Designing an antibody Fv against an Alicyclobacillus RCK N-terminal domain-containing protein

The target is an RCK N-terminal domain-containing protein from Alicyclobacillus: MGHKLLMIACSDEDRWFVDRALAAGLDIRLLVCFEDVQHKMRTWYPDRLLVVPAHKASVTAAVRAEGFAAALVCELEDPIRTALVVQALRDASVPRVMVLSRHPARTQLYLRSGAHDVLCAEDREHLWAAFLNGMSVQEPAS

The starting VH and VL, each numbered sequentially: VH: QVQLQQSGPELVRPGVSVKISCKGSGYTFTNSNSHWVKQSHAESLEWIGVISPRFGRINYNQKFKDKATMTVDISSSTAYLELARLTSEDSAIYYCARADIFLRYLDYWGQGTLVTVSS VL: DIVMTQTPKFLLVSAGDKVTITCKASQSIGSHLTWYQQKPGQSPKLLIYYATDRYTGVPDRFTGSGYGTDFTFTISTVQAEDLAVYFCQQSLLQPWTFGGGTKVEIK

A model of the two together, with the target as the first chain:
Amino acid sequence: MGHKLLMIACSDEDRWFVDRALAAGLDIRLLVCFEDVQHKMRTWYPDRLLVVPAHKASVTAAVRAEGFAAALVCELEDPIRTALVVQALRDASVPRVMVLSRHPARTQLYLRSGAHDVLCAEDREHLWAAFLNGMSVQEPAS
Amino acid sequence: QVQLQQSGPELVRPGVSVKISCKGSGYTFTNSNSHWVKQSHAESLEWIGVISPRFGRINYNQKFKDKATMTVDISSSTAYLELARLTSEDSAIYYCARADIFLRYLDYWGQGTLVTVSS
Amino acid sequence: DIVMTQTPKFLLVSAGDKVTITCKASQSIGSHLTWYQQKPGQSPKLLIYYATDRYTGVPDRFTGSGYGTDFTFTISTVQAEDLAVYFCQQSLLQPWTFGGGTKVEIK
């Protein structure tokens, strides 16, 4: 049961990443940061949401109970809240915590909070490519 | 229980090819990437490459690109390493190992296959 | 290719001694550093992943530290059963590369 990817989604735009993970055949569960986004995600992905009270201890307990091989955190607007999510996932013993970020200046904060990787790029296509490269084989440069 | 079982030792003459098998059990084969590692002596480990059954992708260490061919058979959960045109420099222990597709470490290794290329 | 330089190559120690092995990467690898133990006649065994995290069942005497280019592996109180060759390995970029190994022998 520990071979699932937990995705932290905080905006409607994060659906782009969820759809690509599903198209790649990944077994995913969603933790959604805001109630309005959660209602939409439930409609789009009715059996994938991990619904918990929005505080660190409840997140840690639920994540630990279900068990995940890795987590992919879509960066929130507030870097402190993103860092707290990272801490909760590490407290839940998730073996690999990755953060998708568009803000290079925040990298050290997330790493110090326990992230194993901070994948930083300006656009979603490069962020997704960086994530896939961490899971799949990259051909060597010629 | 995760286990990687490799085929037995090979004693061969120079110039022939050998094909080593690595059967995985106790896990879903497509949830892992198969890696191959050469050990020429006790203090020398060399990464040969990786093959991903789920993504259908292969990456070879350039040092081995003309020597090694990796394949998988998903239906039998078996990875293969073929070594071509063997010389004495190919005499080594060859390991298969796995990494979960989400993780970047080799958590299970096969028992190794000794390849000896006689003069 | 990222070159992993592992020192020392050999240690002869007594049971109860502290063992320290260092591994230096030719460029930053962040936390993508793994430590393996290979006992005589056996396959390598995973001890530490992501520089600092102990794999399941690995005793507390084995610890890892470091980030970027400089990494340290420590056996706090070495035991007779720890006789092995120890390898570091980077997994940031393919080809994945190993250190040259450290042979630890117990008097």

Every structure and outcome here comes from computation, so the rankings reflect predicted interfaces and not measured affinities.

Problem 1. How does VH Arg54Lys, in CDR-H2, compare with the starting design?

Solution. It scores above the start and becomes the incumbent, the design on which further changes are built. Both side chains hydrogen-bond to the backbone of target Gly25, while VH Phe102 gains packing against target Ala69. The slimmer lysine may let the binder settle differently, though the local contact does not explain the gain.

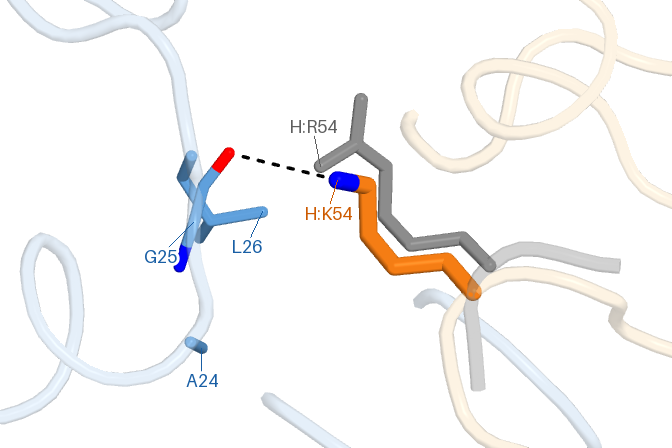
VH Arg54Lys beside target Ala24, Gly25 and Leu26, with the old side chain gray, the new one orange and the target blue. These views use one predicted model apiece and draw its polar contacts as dashes; the text follows the consensus of the predictions, so the two can differ.

Problem 2. What follows from VH Ile101Leu, in CDR-H3?

Solution. The variant scores below the incumbent and is dropped. Isoleucine rests against target His3, whereas leucine meets target Met135. The two are similarly hydrophobic, so the position of the branch probably matters.

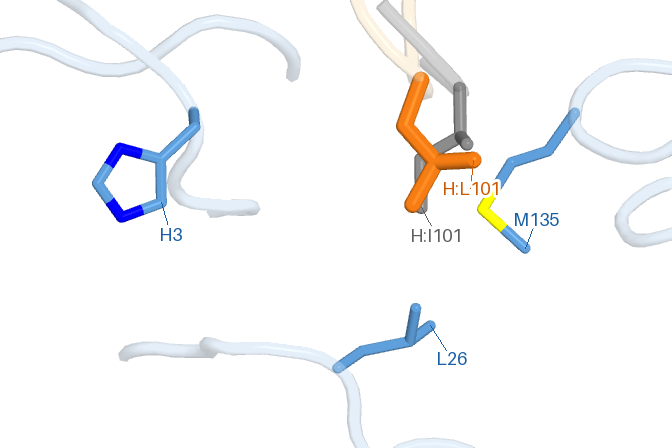
VH Ile101Leu with target His3, Leu26 and Met135.

Problem 3. Does VH Ser32Gly, in CDR-H1, make a difference?

Solution. It scores about level with the incumbent, and serine stays. Neither residue holds a steady contact with the target, so there seems little to lose by removing the side chain.

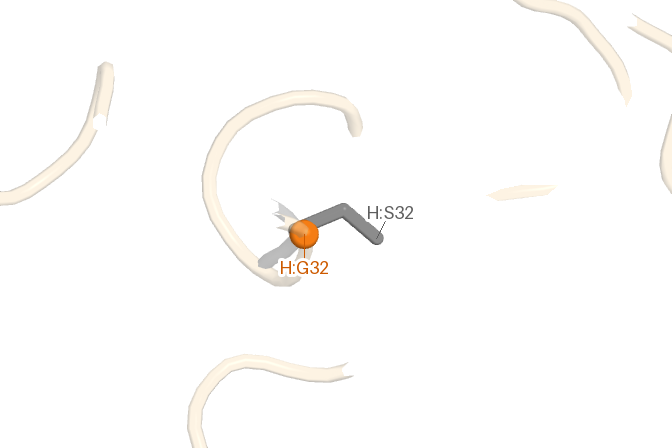
VH Ser32Gly, with no target residue near enough to draw.

Problem 4. How does VH Phe102Gly, in CDR-H3, fare?

Solution. It scores far below the incumbent and is discarded. Phenylalanine nestles among target His3, Leu5, Leu26, Ala69, Ala70 and Met135, and its backbone hydrogen-bonds to target Arg96. With glycine, the binder cannot be placed reliably. The ring appears to anchor the complex in this largely hydrophobic pocket.

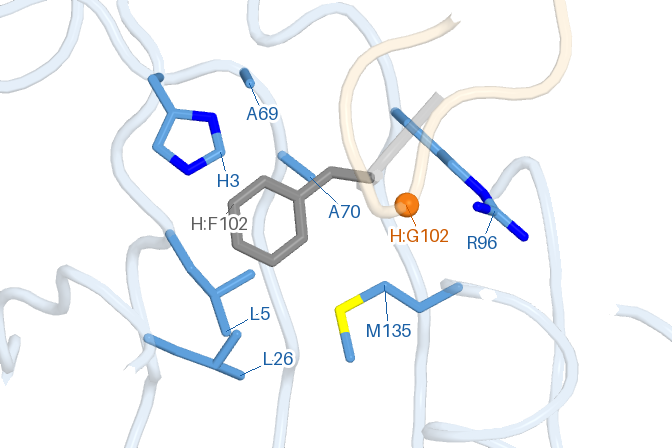
VH Phe102Gly, laid onto the earlier pose, among target His3, Leu5, Leu26, Ala69, Ala70, Arg96 and Met135.

Problem 5. What does VL Gly30Arg do in CDR-L1?

Solution. Scoring above the incumbent, it is carried forward. Glycine has no lasting contact, but arginine forms a salt bridge with target Asp117 and lies against target Leu111 in a helix. Its reach and positive charge likely suit this pair of acidic and nonpolar residues.

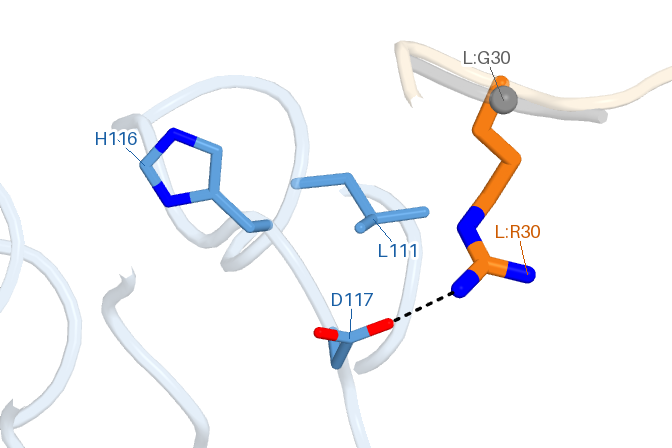
VL Gly30Arg with target Leu111, His116 and Asp117.

Problem 6. Where does VL Tyr50Met, in CDR-L2, place the design?

Solution. This step scores below the incumbent, so tyrosine remains. Its ring packs against target Pro95, Arg96 and His116, while methionine keeps only His116. A flexible chain seems to cover this patch less well than a flat ring.

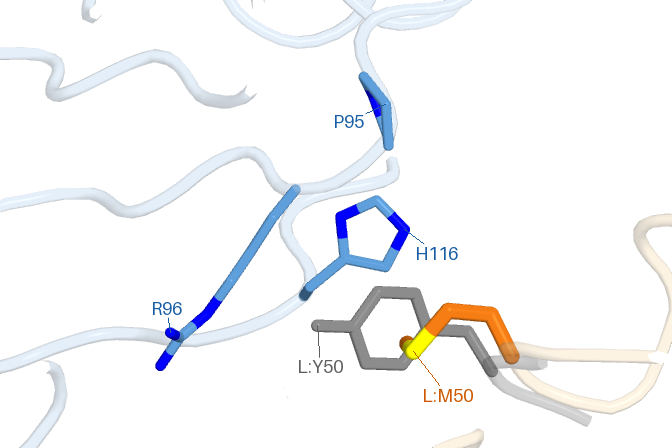
VL Tyr50Met facing target Pro95, Arg96 and His116.

Problem 7. What about VL Tyr50Trp at the same position?

Solution. Tryptophan also scores below the incumbent and is set aside. It too retains target His116 while losing Pro95 and Arg96. Being aromatic is apparently not enough, and tyrosine's particular size and shape may be what fits.

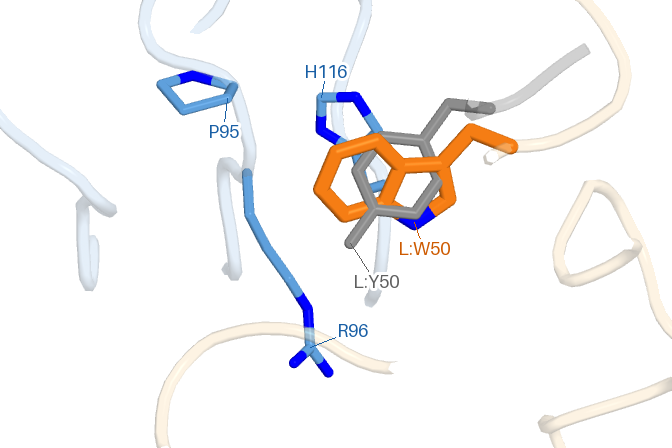
VL Tyr50Trp facing target Pro95, Arg96 and His116.

Problem 8. What is the effect of VH Tyr105Phe, in CDR-H3?

Solution. The variant scores above the incumbent and replaces it. Tyrosine has no steady partner on the target, whereas phenylalanine packs against target Met1. Elsewhere, VL Tyr49 picks up target Pro95, while VH Asn31 and Ile101 lose their contacts with target His3. Without its hydroxyl, the ring plausibly makes a better neighbor for methionine.

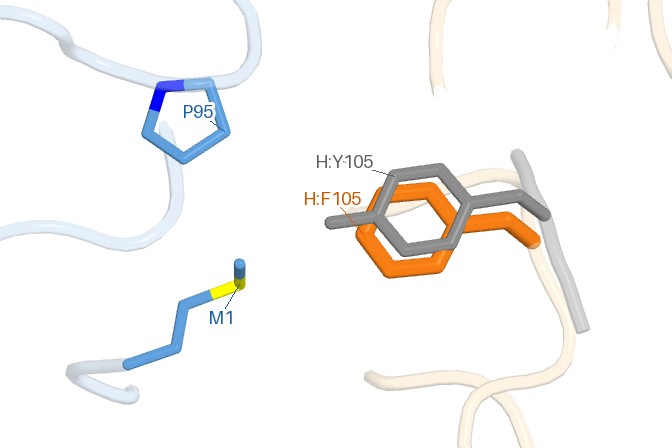
VH Tyr105Phe with target Met1 and Pro95.

Problem 9. How does the CDR-H3 pair VH Phe102Leu + VH Leu103Ala compare?

Solution. Together they score far below the incumbent, and neither is kept. Leucine at 102 preserves the backbone hydrogen bond and much of the packing, but misses target His3 and Leu26. Alanine at 103 gives up target Ala69 and only grazes Arg96. VL Arg30 also leaves target Leu111, although VH Arg104 and VL Ser31 gain hydrogen bonds to the target backbone. An underfilled pocket is a likely cause, but the two changes cannot be separated.

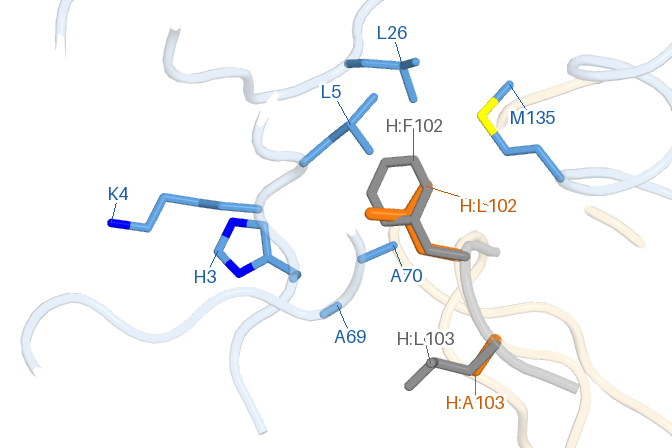
VH Phe102Leu + VH Leu103Ala among target His3, Lys4, Leu5, Leu26, Ala69, Ala70 and Met135.

Problem 10. What comes of VH Arg57Ala + VH Asp100Glu, in CDR-H2 and CDR-H3?

Solution. The pair scores far below the incumbent and is rejected. Arginine's hydrogen bond to target Asn133 gives way to alanine packing against target Val137. Aspartate's hydrogen bond to target His3 also disappears, with the longer glutamate lying against target Met1, and VL Tyr49 loses target Pro95. The lost polar contacts may be responsible, though neither change is tested alone.

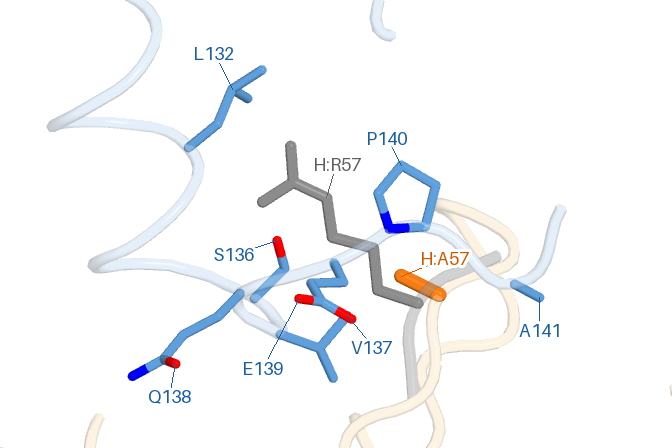
VH Arg57Ala near target Leu132 and the stretch from Ser136 to Ala141.

Problem 11. Does VH Ile58Val, in CDR-H2, shift the ranking?

Solution. The two designs score about the same, and the incumbent stands. Isoleucine just brushes target Gln138, while valine packs against target Ala141. This exchange near the end of the target chain seems to count for little.

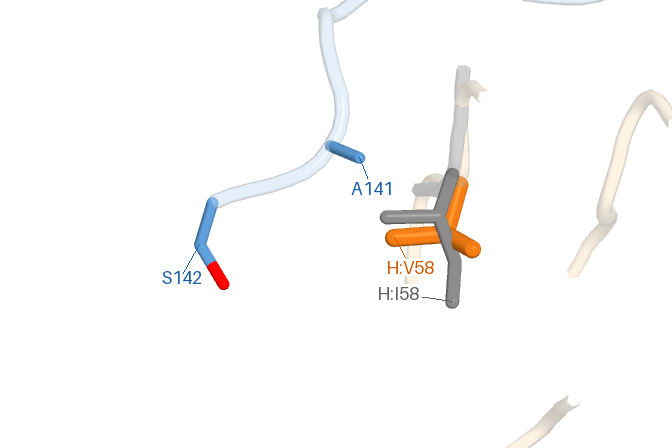
VH Ile58Val with target Ala141 and Ser142.

Problem 12. How does the framework change VL Tyr49Glu turn out?

Solution. It scores far below the incumbent, so tyrosine is retained. The ring lies against target Pro95, while glutamate finds no stable partner. VH Leu103 also loses target Ala69, and new contacts from VH Asn31, Phe55 and Asn59 do not compensate. A carboxylate is probably a poor substitute for an aromatic face beside nonpolar proline.

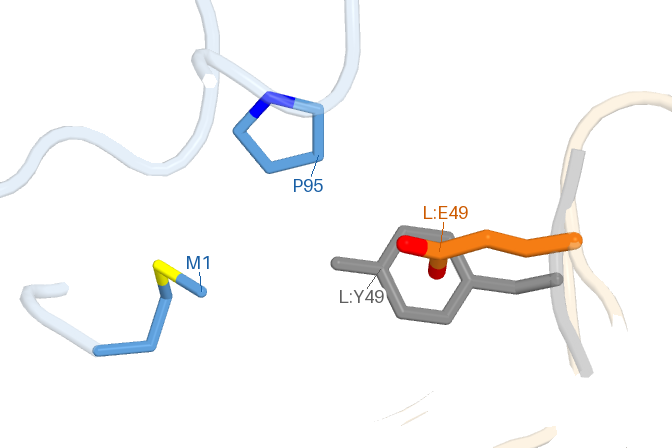
VL Tyr49Glu with target Met1 and Pro95.

Problem 13. What happens with VH Ser32Gly + VL Leu93Ala, in CDR-H1 and CDR-L3?

Solution. This pair scores above the incumbent, and both changes are adopted. VH position 32 still has no steady contact, and VL position 93 trades a faint touch on target Glu139 for one on Gln138. VH Phe55 gains packing against target Ser136. Since the glycine alone is neutral in step 3, the alanine or the combination may be responsible, but the contacts offer little explanation.

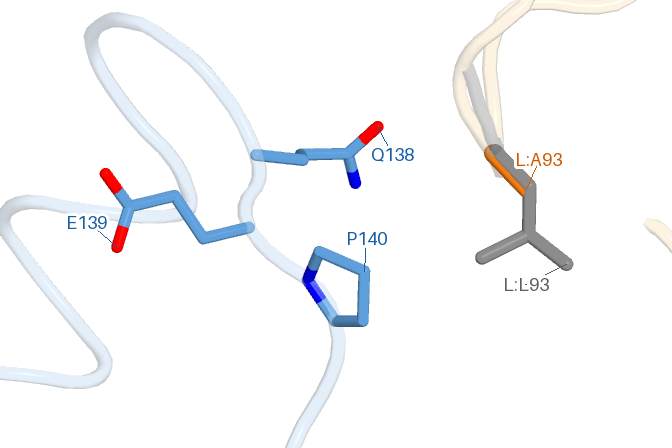
VL Leu93Ala near target Gln138, Glu139 and Pro140.

Problem 14. Where does VH Lys54Arg + VL Tyr50Thr, in CDR-H2 and CDR-L2, land?

Solution. It scores below the incumbent and is not kept. Arginine preserves lysine's contacts with target Gly25 and Leu26 and adds a hydrogen bond to the backbone of Ala24. Threonine holds target His116 but loses Pro95 and Arg96, and VL Tyr55 parts from target Met1. Earlier steps favor both the lysine and the tyrosine, so either change could contribute.

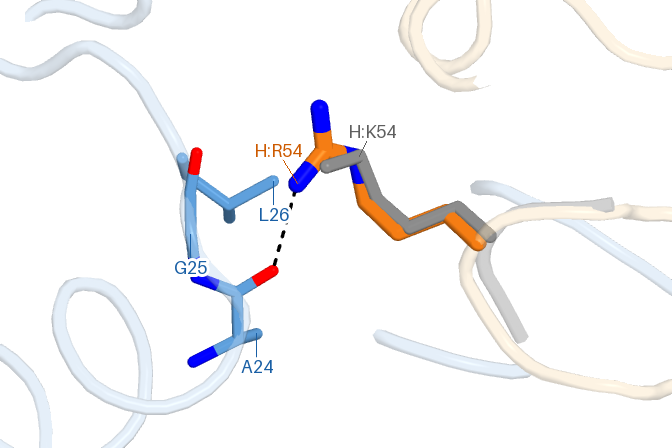
VH Lys54Arg beside target Ala24, Gly25 and Leu26.

Problem 15. What does VH Arg104Lys do in CDR-H3?

Solution. Lysine scores roughly even with the incumbent, which keeps arginine. Both press against target Arg96 despite sharing its charge. Arginine also contacts target Gln138 and hydrogen-bonds to the backbone of Gly134, whereas lysine packs against Gly134. Any repulsion presumably persists in both.

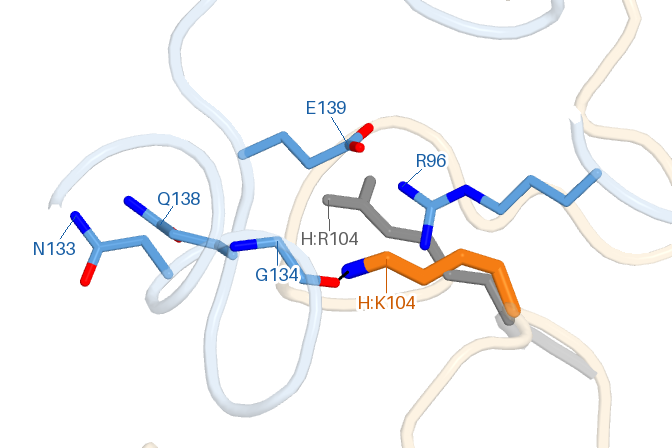
VH Arg104Lys with target Arg96, Asn133, Gly134, Gln138 and Glu139.

Problem 16. How does VL Gln94Gly, in CDR-L3, compare?

Solution. It scores on a par with the incumbent and is not adopted. Glutamine packs against target Gln138 and bonds to it through its own backbone, while glycine merely skims target Val137. VH Trp47 and VL Trp96 gain packing against Val137, and VH Phe55 loses target Ser136. The gains and losses may cancel.

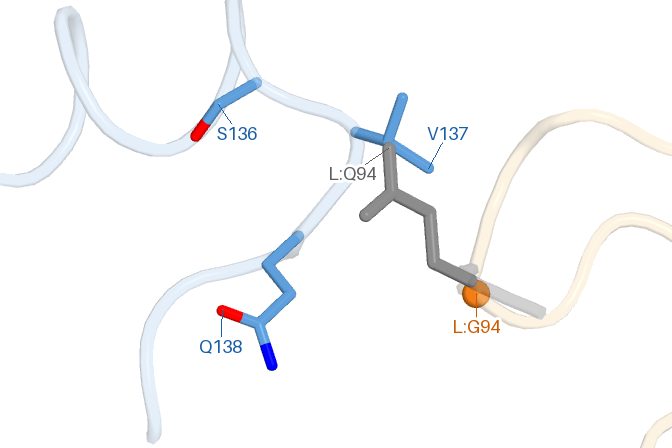
VL Gln94Gly near target Ser136, Val137 and Gln138.

The best design overall comes from step 13: VH: QVQLQQSGPELVRPGVSVKISCKGSGYTFTNGNSHWVKQSHAESLEWIGVISPKFGRINYNQKFKDKATMTVDISSSTAYLELARLTSEDSAIYYCARADIFLRFLDYWGQGTLVTVSS VL: DIVMTQTPKFLLVSAGDKVTITCKASQSIRSHLTWYQQKPGQSPKLLIYYATDRYTGVPDRFTGSGYGTDFTFTISTVQAEDLAVYFCQQSLAQPWTFGGGTKVEIK

It carries VH Ser32Gly + VH Arg54Lys + VH Tyr105Phe + VL Gly30Arg + VL Leu93Ala and scores far above the start, with a confidently predicted interface.

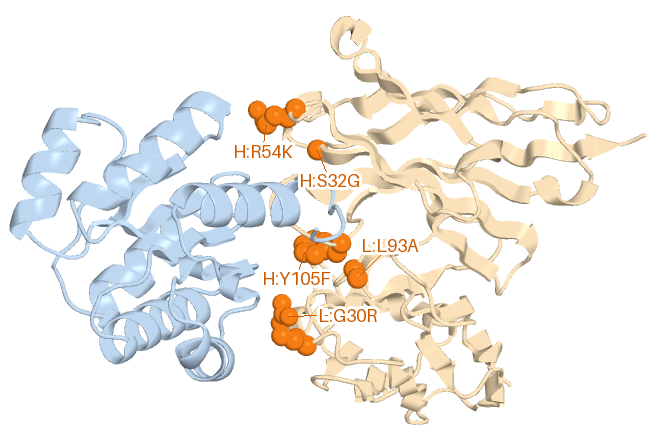
The final complex, with the target pale blue, the binder pale orange and side chains that differ from the start as orange spheres.

For this target, the predictions favor a large hydrophobic ring at VH 102, filling the pocket around target Leu5, Leu26 and Met135, with isoleucine at VH 101 and leucine at VH 103 beside it. They also favor tyrosines at VL 49 and 50 around target Pro95, and phenylalanine at VH 105 against target Met1. Among polar residues, they prefer arginine at VL 30, reaching target Asp117, and lysine at VH 54, with VH Arg57 and Asp100 best retained as a pair.

The changes to avoid are stripping bulk from the CDR-H3 anchor, placing an acid at VL 49, and replacing VL Tyr50 with side chains that reach only target His116. VH 32, 58 and 104 and VL 94 tolerate the substitutions tried, and VL 93 appears to need no large side chain.